# Mutating a helical minibinder against a DUF1284 protein

The target is a DUF1284 domain-containing protein from Dethiobacter alkaliphilus, or possibly one domain of it. The site is a mostly helical surface in its C-terminal half, with both hydrophobic and charged side chains.

Target sequence: MLTLRAHHLLCLPRFRGRGYSEEFTANMAAVAKSLSENPRQLVRITDGPDDICDFCPHLNNRQCVNARNVKKRDRQVLAFLGLQAGESREYAFLQQRLHALKGAAFQKCCADCGWLDLCLSFAEA

Starting 85-residue minibinder: SRAARILKKLIEEVPFPPPLKVLIEILIELYEDLEMAKEMKREVEEDKSLSEKVRRRRLRILRKMIRRFTRWIPEAIPEIIEEAQ

This is the structural model for those sequences.
Amino acid sequence: MLTLRAHHLLCLPRFRGRGYSEEFTANMAAVAKSLSENPRQLVRITDGPDDICDFCPHLNNRQCVNARNVKKRDRQVLAFLGLQAGESREYAFLQQRLHALKGAAFQKCCADCGWLDLCLSFAEA
Amino acid sequence: SRAARILKKLIEEVPFPPPLKVLIEILIELYEDLEMAKEMKREVEEDKSLSEKVRRRRLRILRKMIRRFTRWIPEAIPEIIEEAQ
């Protein structure tokens, strides 16, 4: 059973791979493919690191505020869904519930990607 | 921003249901992100120590972010109104 942090529910349907390492992109794409092929599978929702985070090189070494924003997004998604961390639900059910957030949720997912791109531009210096 | 401060005060004083509160929080964050992106853009424009390549890349990212936030703020308002009904 996959474990997903809550804000990954916002990003997975729209993931395109830009701005991340090849390893992270490959892992995210594999998780997205598994969920697309079996959308009724149970997923455990968490507010901490998940199977996607295992391949993210930026979680523990960043000077940017993205880590704090990530926890804030987890809290918002859990509150919107009426869930506590550690609960399990069908992935399709969660996506159906999050459909009402489609405009605002998509916007915040894209905004977080923009801040990440900016932070990466500083690291290259 | 003034709008973000007003909205923050509103969600402190009114006990909105959690889904509605989350949508209002997202709107607050869009306003704050827009103001921060505009401020950072001015800082990049005025920073004489940046190489031209770095300046162009940062400005391109910041202009795209500002355009997105400016468009998304009015899009979030109907979602909040619909949820409140």

All structures and binding outcomes here are computed, and none is measured. Mutations are always in the binder, and each mutant is built from and compared with the best design so far.

## Val22Leu + Ala76Pro

Val22, on binder helix 2, rests against target Gln76 and Phe80. Ala76, on helix 3, has no steady contact. Once both are changed, the predicted interaction is undermined. No reliable pose emerges; proline may disrupt helix 3, or leucine may fit poorly.

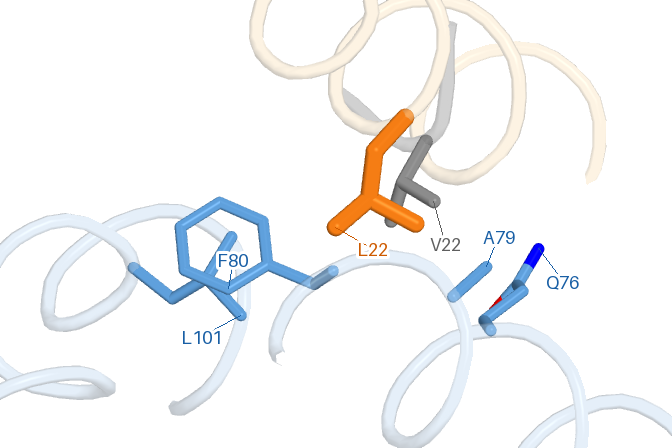
Val22Leu overlaid on the earlier pose near target Gln76 and Phe80, with the old side chain gray, the new one orange and target residues blue. Throughout, dashed lines are the polar contacts of just the one model drawn; only those that persist from model to model count as bonds in the text.

## Leu23Met + Ile26Pro + Arg58Gly

Leu23 touches target Leu101, Ile26 meets target Lys108, and Arg58 lies against target Leu118 and Phe122. With these mutations, modelled affinity slips. The placement is uncertain, plausibly because proline and glycine both destabilize helices.

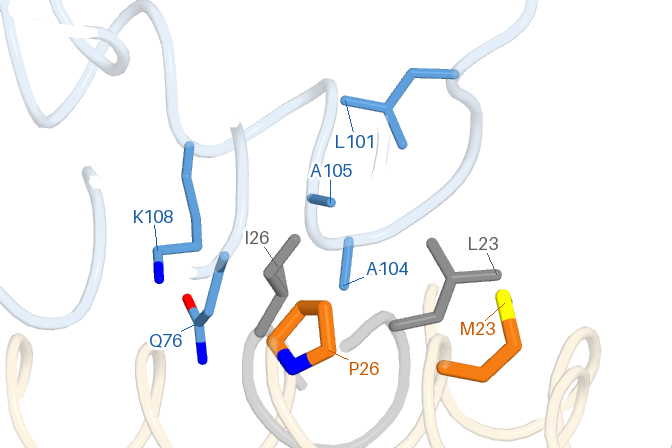
Ile26Pro and Leu23Met near target Leu101, Ala105 and Lys108.

## Ala76Leu

Binder Ala76 makes no lasting contact. In silico, this variant's affinity improves, and it becomes the best design so far. Leucine reaches target Ala105, probably filling space that alanine leaves empty, although binder Leu23 eases off target Leu101.

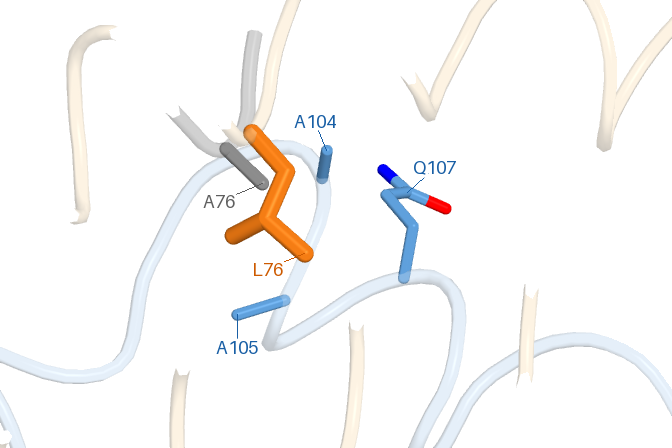
Ala76Leu beside target Ala104, Ala105 and Gln107.

## Val22Thr

Val22 sits against target Gln76 and Phe80. Once it becomes threonine, the computed interaction is badly undermined. There is no trustworthy pose. Threonine has nearly valine's shape, so its hydroxyl may lack a partner in this arrangement.

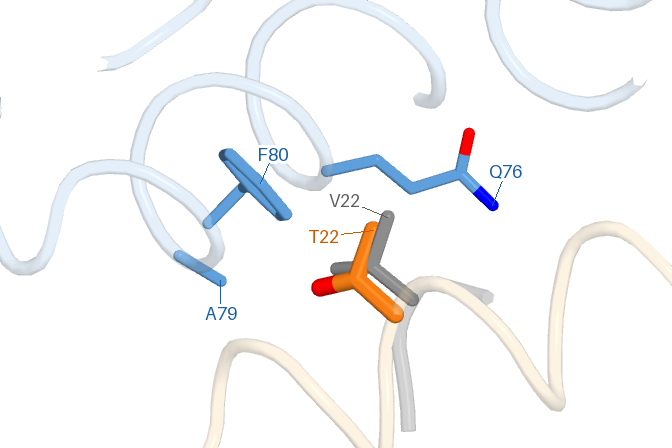
Val22Thr near target Gln76, Ala79 and Phe80.

## Leu23Tyr + Ile26Phe + Glu79Gln

Leu23 grazes target Leu101 and Ala105, while Ile26 nestles among target Ala105, Lys108 and Cys109. Glu79 touches target Gly103 and hydrogen-bonds to the backbone of target Ala104 and Ala105. Here predicted affinity falls sharply. The binder finds no dependable position, perhaps because the new rings crowd the interface.

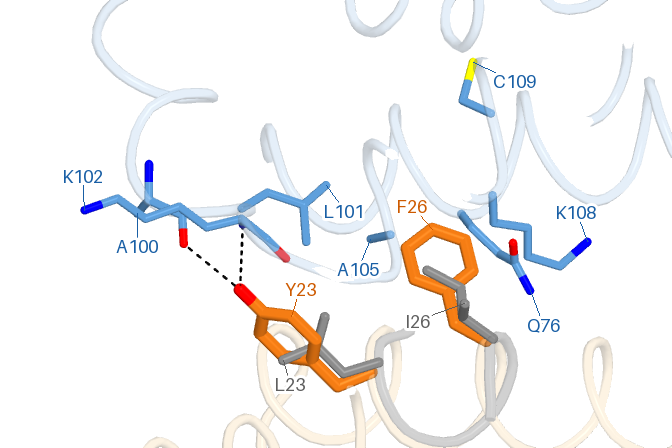
Ile26Phe and Leu23Tyr near target Leu101, Ala105, Lys108 and Cys109.

## Ile26Val + Arg57Met + Arg58Lys

Ile26 contacts target Ala105, Lys108 and Cys109, and Arg57 forms a salt bridge with target Glu124. Arg58 lies along target Leu118, Ser121 and Phe122, hydrogen-bonding to the serine. This variant's computed affinity declines. Val26 keeps only target Lys108, Met57 trades the bridge for contact with target Ser121, and Lys58 loses target Leu118. Any of these losses could contribute.

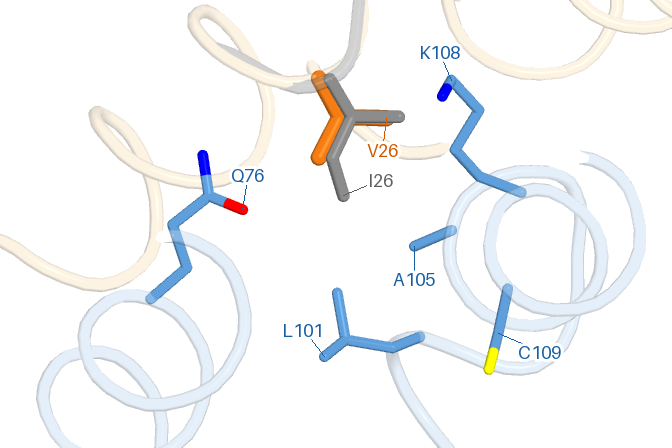
Ile26Val beside target Ala105, Lys108 and Cys109.

## Val22Arg + Arg57Ser + Arg68Lys

Val22 meets target Gln76 and Phe80, Arg57 pairs with target Glu124, and Arg68 brushes target Asp112. Once they are replaced, the modelled interaction is severely weakened. No credible pose results. A long, charged side chain at 22 is a likely problem, though serine also cannot keep the salt bridge.

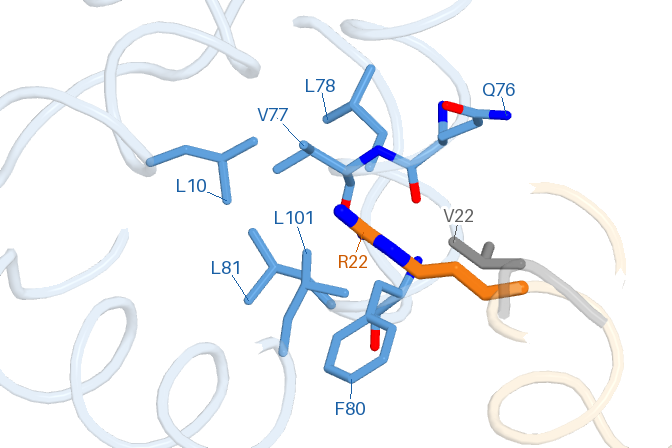
Val22Arg overlaid on the earlier pose near target Gln76, Phe80 and Leu101.

## Phe69Tyr + Glu83Met

On helix 3, Phe69 leans on target Lys108, and Glu83 has no stable partner. Where these mutations are made, predicted affinity climbs, and both carry forward. Tyr69 keeps the lysine contact and adds a hydrogen bond to target Trp115, while Met83 reaches target Phe80. Methionine should suit an aromatic neighbor better than glutamate does, but the gain cannot be assigned to either mutation.

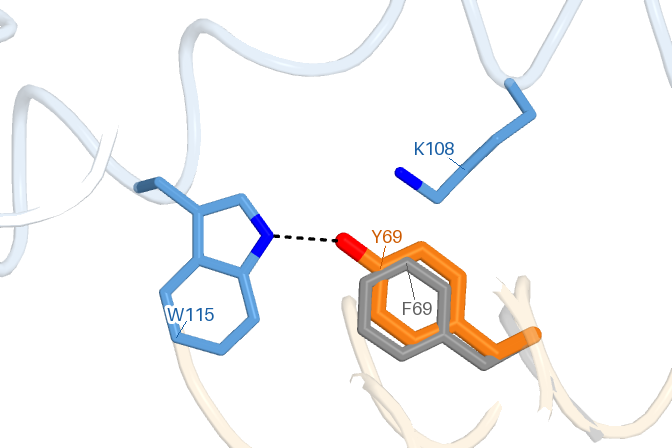
Phe69Tyr with target Lys108 and Trp115.

## Pro19Phe + Glu29Lys + Glu75Lys

Pro19 rests on target Phe80, and Glu75 skims target Ala104. Glu29 forms salt bridges with target Lys72, Arg73 and Lys108 and hydrogen-bonds to target Gln76. In silico, affinity drops steeply. The pose is unresolved, and repulsion between Lys29 and that positive cluster is the obvious suspect.

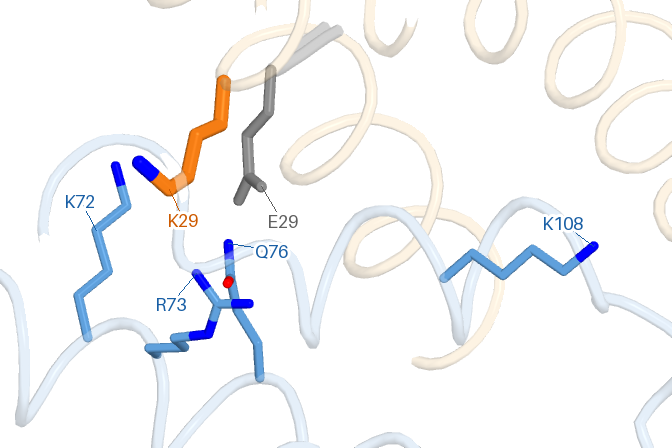
Glu29Lys near target Lys72, Arg73, Gln76 and Lys108.

## Asp33Glu + Glu79Lys

Asp33 pairs with target Lys108 and touches target Trp115. Glu79 hydrogen-bonds to the backbone of target Ala104. Once both are mutated, the predicted interaction is greatly undermined. Glu33 keeps its partners, but Lys79 switches to the backbone of target Lys102, and binder Ile26 loses target Lys108 and Cys109. Either mutation could be loosening the central packing.

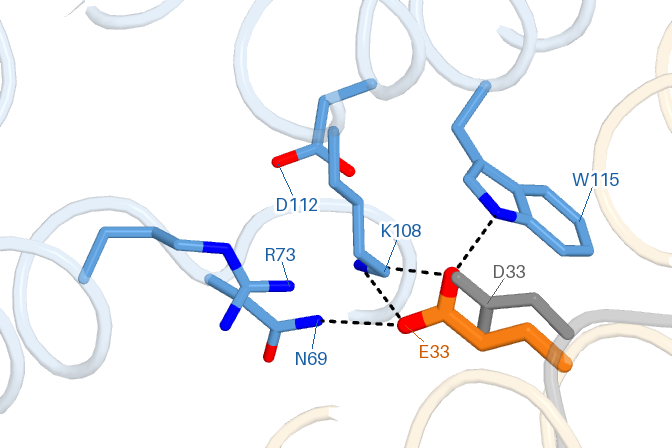
Asp33Glu near target Lys108, Asp112 and Trp115.

## Pro78Met

Pro78, on helix 3, has no consistent target contact. With methionine there, expected affinity is preserved, and the mutation is not kept. Met78 finds no partner either, which probably explains the tie, although binder Glu79 gains contacts with target Ala104 and Ala105.

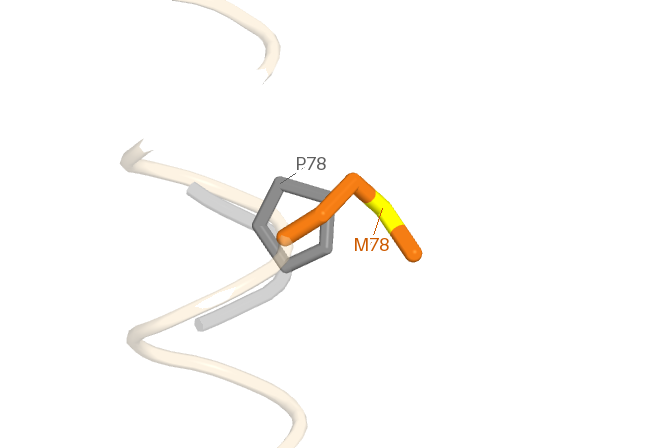
Pro78Met, with no target residue close enough to draw.

## Glu29Asp + Glu79Gln

Glu29 engages target Lys72, Arg73, Gln76 and Lys108, and Glu79 bonds to the backbone of target Ala104. Computed affinity is on par with the best design so far, which stays. The shorter Asp29 bridges only to target Lys72, and Gln79 bonds to the backbone of target Ala100. Retaining the charge at 29 may be enough, or new contacts, such as binder Tyr69 with target Asp112, may compensate.

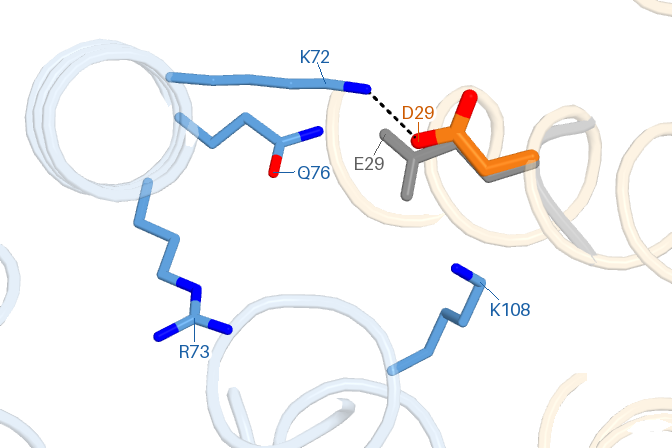
Glu29Asp near target Lys72, Arg73, Gln76 and Lys108.

## Arg58Val + Glu79Arg

Arg58 contacts target Leu118, Ser121 and Phe122, while Glu79 holds the backbone of target Ala104. Once both change, the modelled interaction is undermined. Val58 keeps the hydrophobic partners but loses the serine, and Arg79 only grazes target Ala100 and Lys102. Lost hydrogen bonding at either position may be responsible.

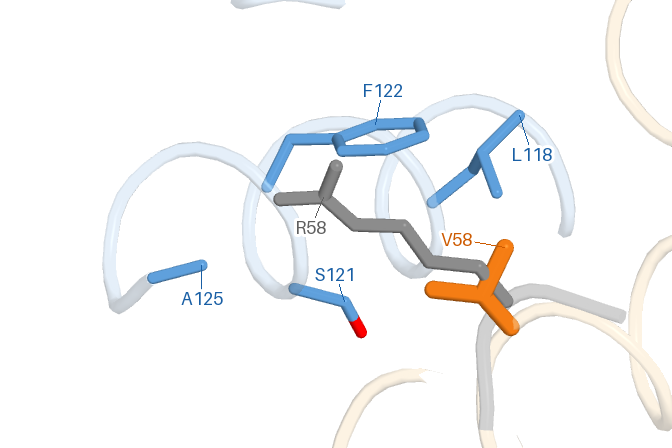
Arg58Val near target Leu118, Ser121 and Phe122.

## Ile26Phe + Leu76Ala

Ile26 and Leu76 both touch target Ala105, with Ile26 also meeting target Lys108 and Cys109. Where these mutations are made, predicted affinity plunges. Phe26 lies against target Arg73 and Gln76 instead, and binder Ala76 makes no steady contact. The ring seems too bulky for isoleucine's spot, and the reversion removes an earlier gain.

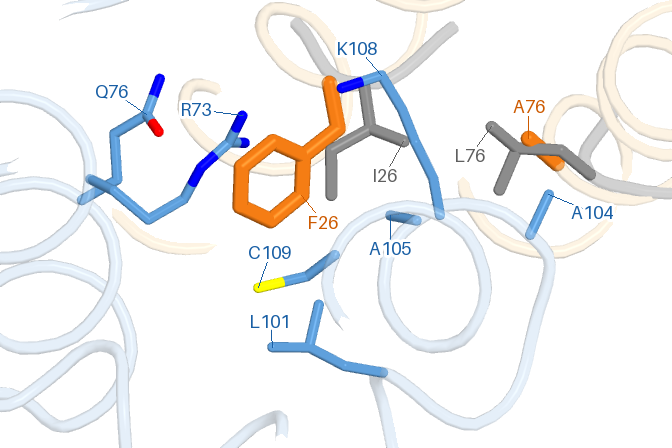
Ile26Phe and Leu76Ala near target Arg73, Gln76, Ala105 and Lys108.

## Trp72Glu

Binder Trp72 covers target Ala104, Gln107, Lys108 and Ala111 and hydrogen-bonds to the glutamine. In silico, this variant's affinity declines dramatically. No convincing pose remains. Glutamate presumably cannot replace the ring's broad nonpolar surface, even with a lysine nearby.

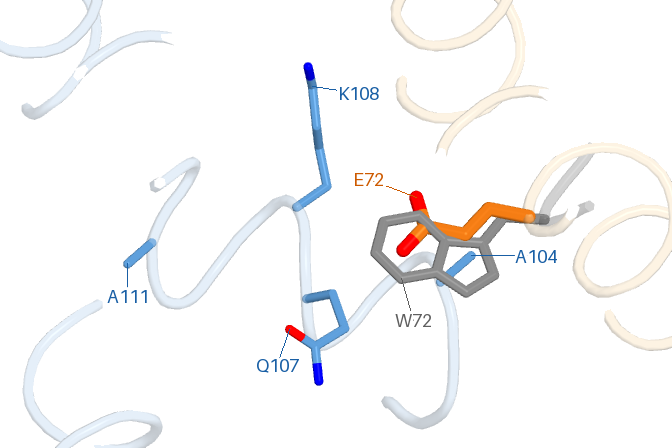
Trp72Glu beside target Ala104, Gln107, Lys108 and Ala111.

## Leu23Glu + Met40Lys

Leu23 lightly touches target Leu101 and Ala105, and Met40 sits against target Trp115, Leu118 and Phe122. Once both are swapped, the computed interaction is heavily undermined. The docking is uncertain, likely because both mutations put charge beside hydrophobic surface.

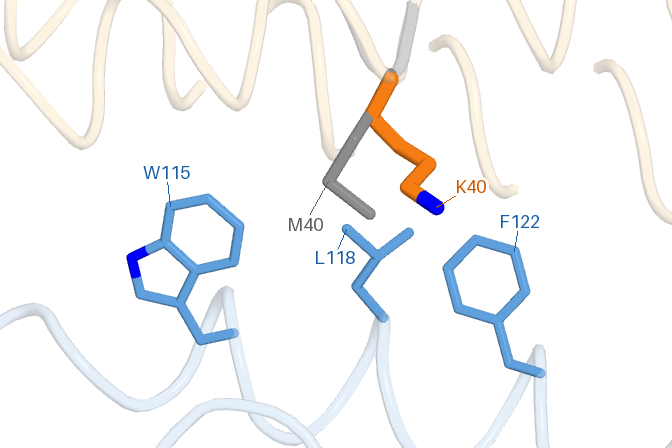
Met40Lys overlaid on the earlier pose near target Trp115, Leu118 and Phe122.

## Ile77Thr

Ile77, on helix 3, has no regular target partner. With threonine, modelled affinity holds level, and the mutation is not adopted. Thr77 also stays off the target, and binder Met83 loses target Phe80 at no evident cost.

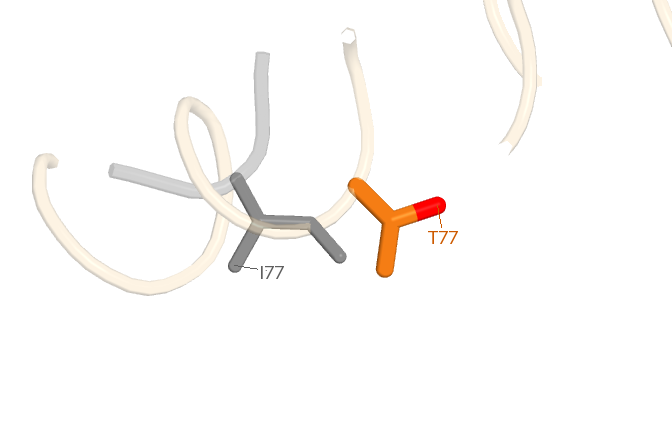
Ile77Thr, with no target residue near enough to show.

## Val22Thr + Glu52Arg + Met65Arg

Val22 touches target Gln76 and Phe80, Glu52 has no steady contact, and Met65 rests on target Trp115. In silico, affinity improves greatly, and all three mutations are kept.

The pose shifts. Thr22 hydrogen-bonds to the backbone of target Ala79 and Phe80 while still touching the ring. Binder Pro18 reaches target Gly82, Leu23 meets target Phe80, and Arg68 forms a salt bridge with target Asp117.

Neither new arginine contacts the target steadily, so the contacts do not explain their role. Val22Thr alone fared very poorly in an earlier background, suggesting that its hydroxyl helps only when the pose supplies backbone partners.

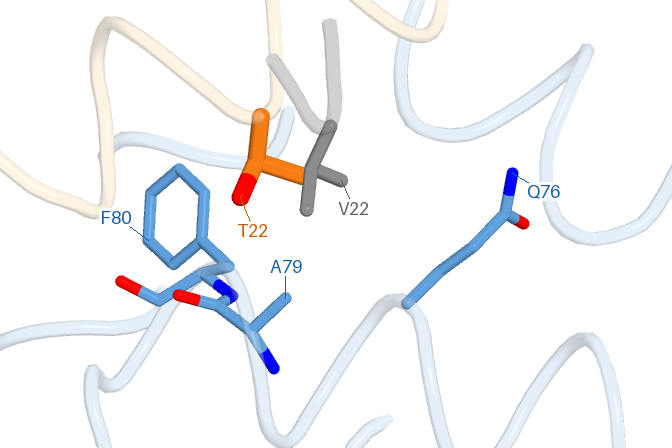
Val22Thr with target Gln76, Ala79 and Phe80.

## What this target wants

The best design overall carries Val22Thr + Glu52Arg + Met65Arg + Phe69Tyr + Ala76Leu + Glu83Met. Its predicted binding is far better than the starting design's, and its interface is modelled with confidence.

Final sequence: SRAARILKKLIEEVPFPPPLKTLIEILIELYEDLEMAKEMKREVEEDKSLSRKVRRRRLRILRKRIRRYTRWIPELIPEIIEMAQ

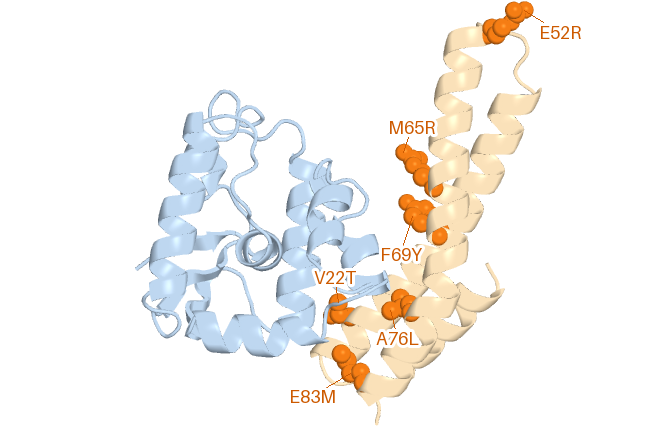
The final complex, with the target pale blue, the binder pale orange and side chains that differ from the start as orange spheres.

The predictions favor nonpolar cover over the target helix spanning Ala104 to Ala111, supplied by binder Trp72, Leu76, Ile26, Leu30 and Tyr69. Single mutations support the large ring at 72 and leucine at 76 most directly. Target Phe80 is surrounded by binder Pro19, Leu23, Met83 and Thr22. Position 22 appears to need a compact side chain, with threonine favored only in the final combination.

On the polar side, the models favor acidic residues at binder 29 and 33, facing target Lys72 and Lys108. Binder 79 does well as glutamate or, in one pairing, glutamine bonded to the target backbone, and Arg68 pairs with target Asp117. Binder 77 and 78 tolerate the changes tried. The final pose no longer has steady contacts with target Trp115, Leu118 or Phe122.

The predictions argue against removing Trp72. On evidence from combined mutations only, they also disfavor positive charge at binder 22, 29 or 79, charge at 23 or 40, aromatic bulk at 23 or 26, and new prolines or glycines within the contacting helices.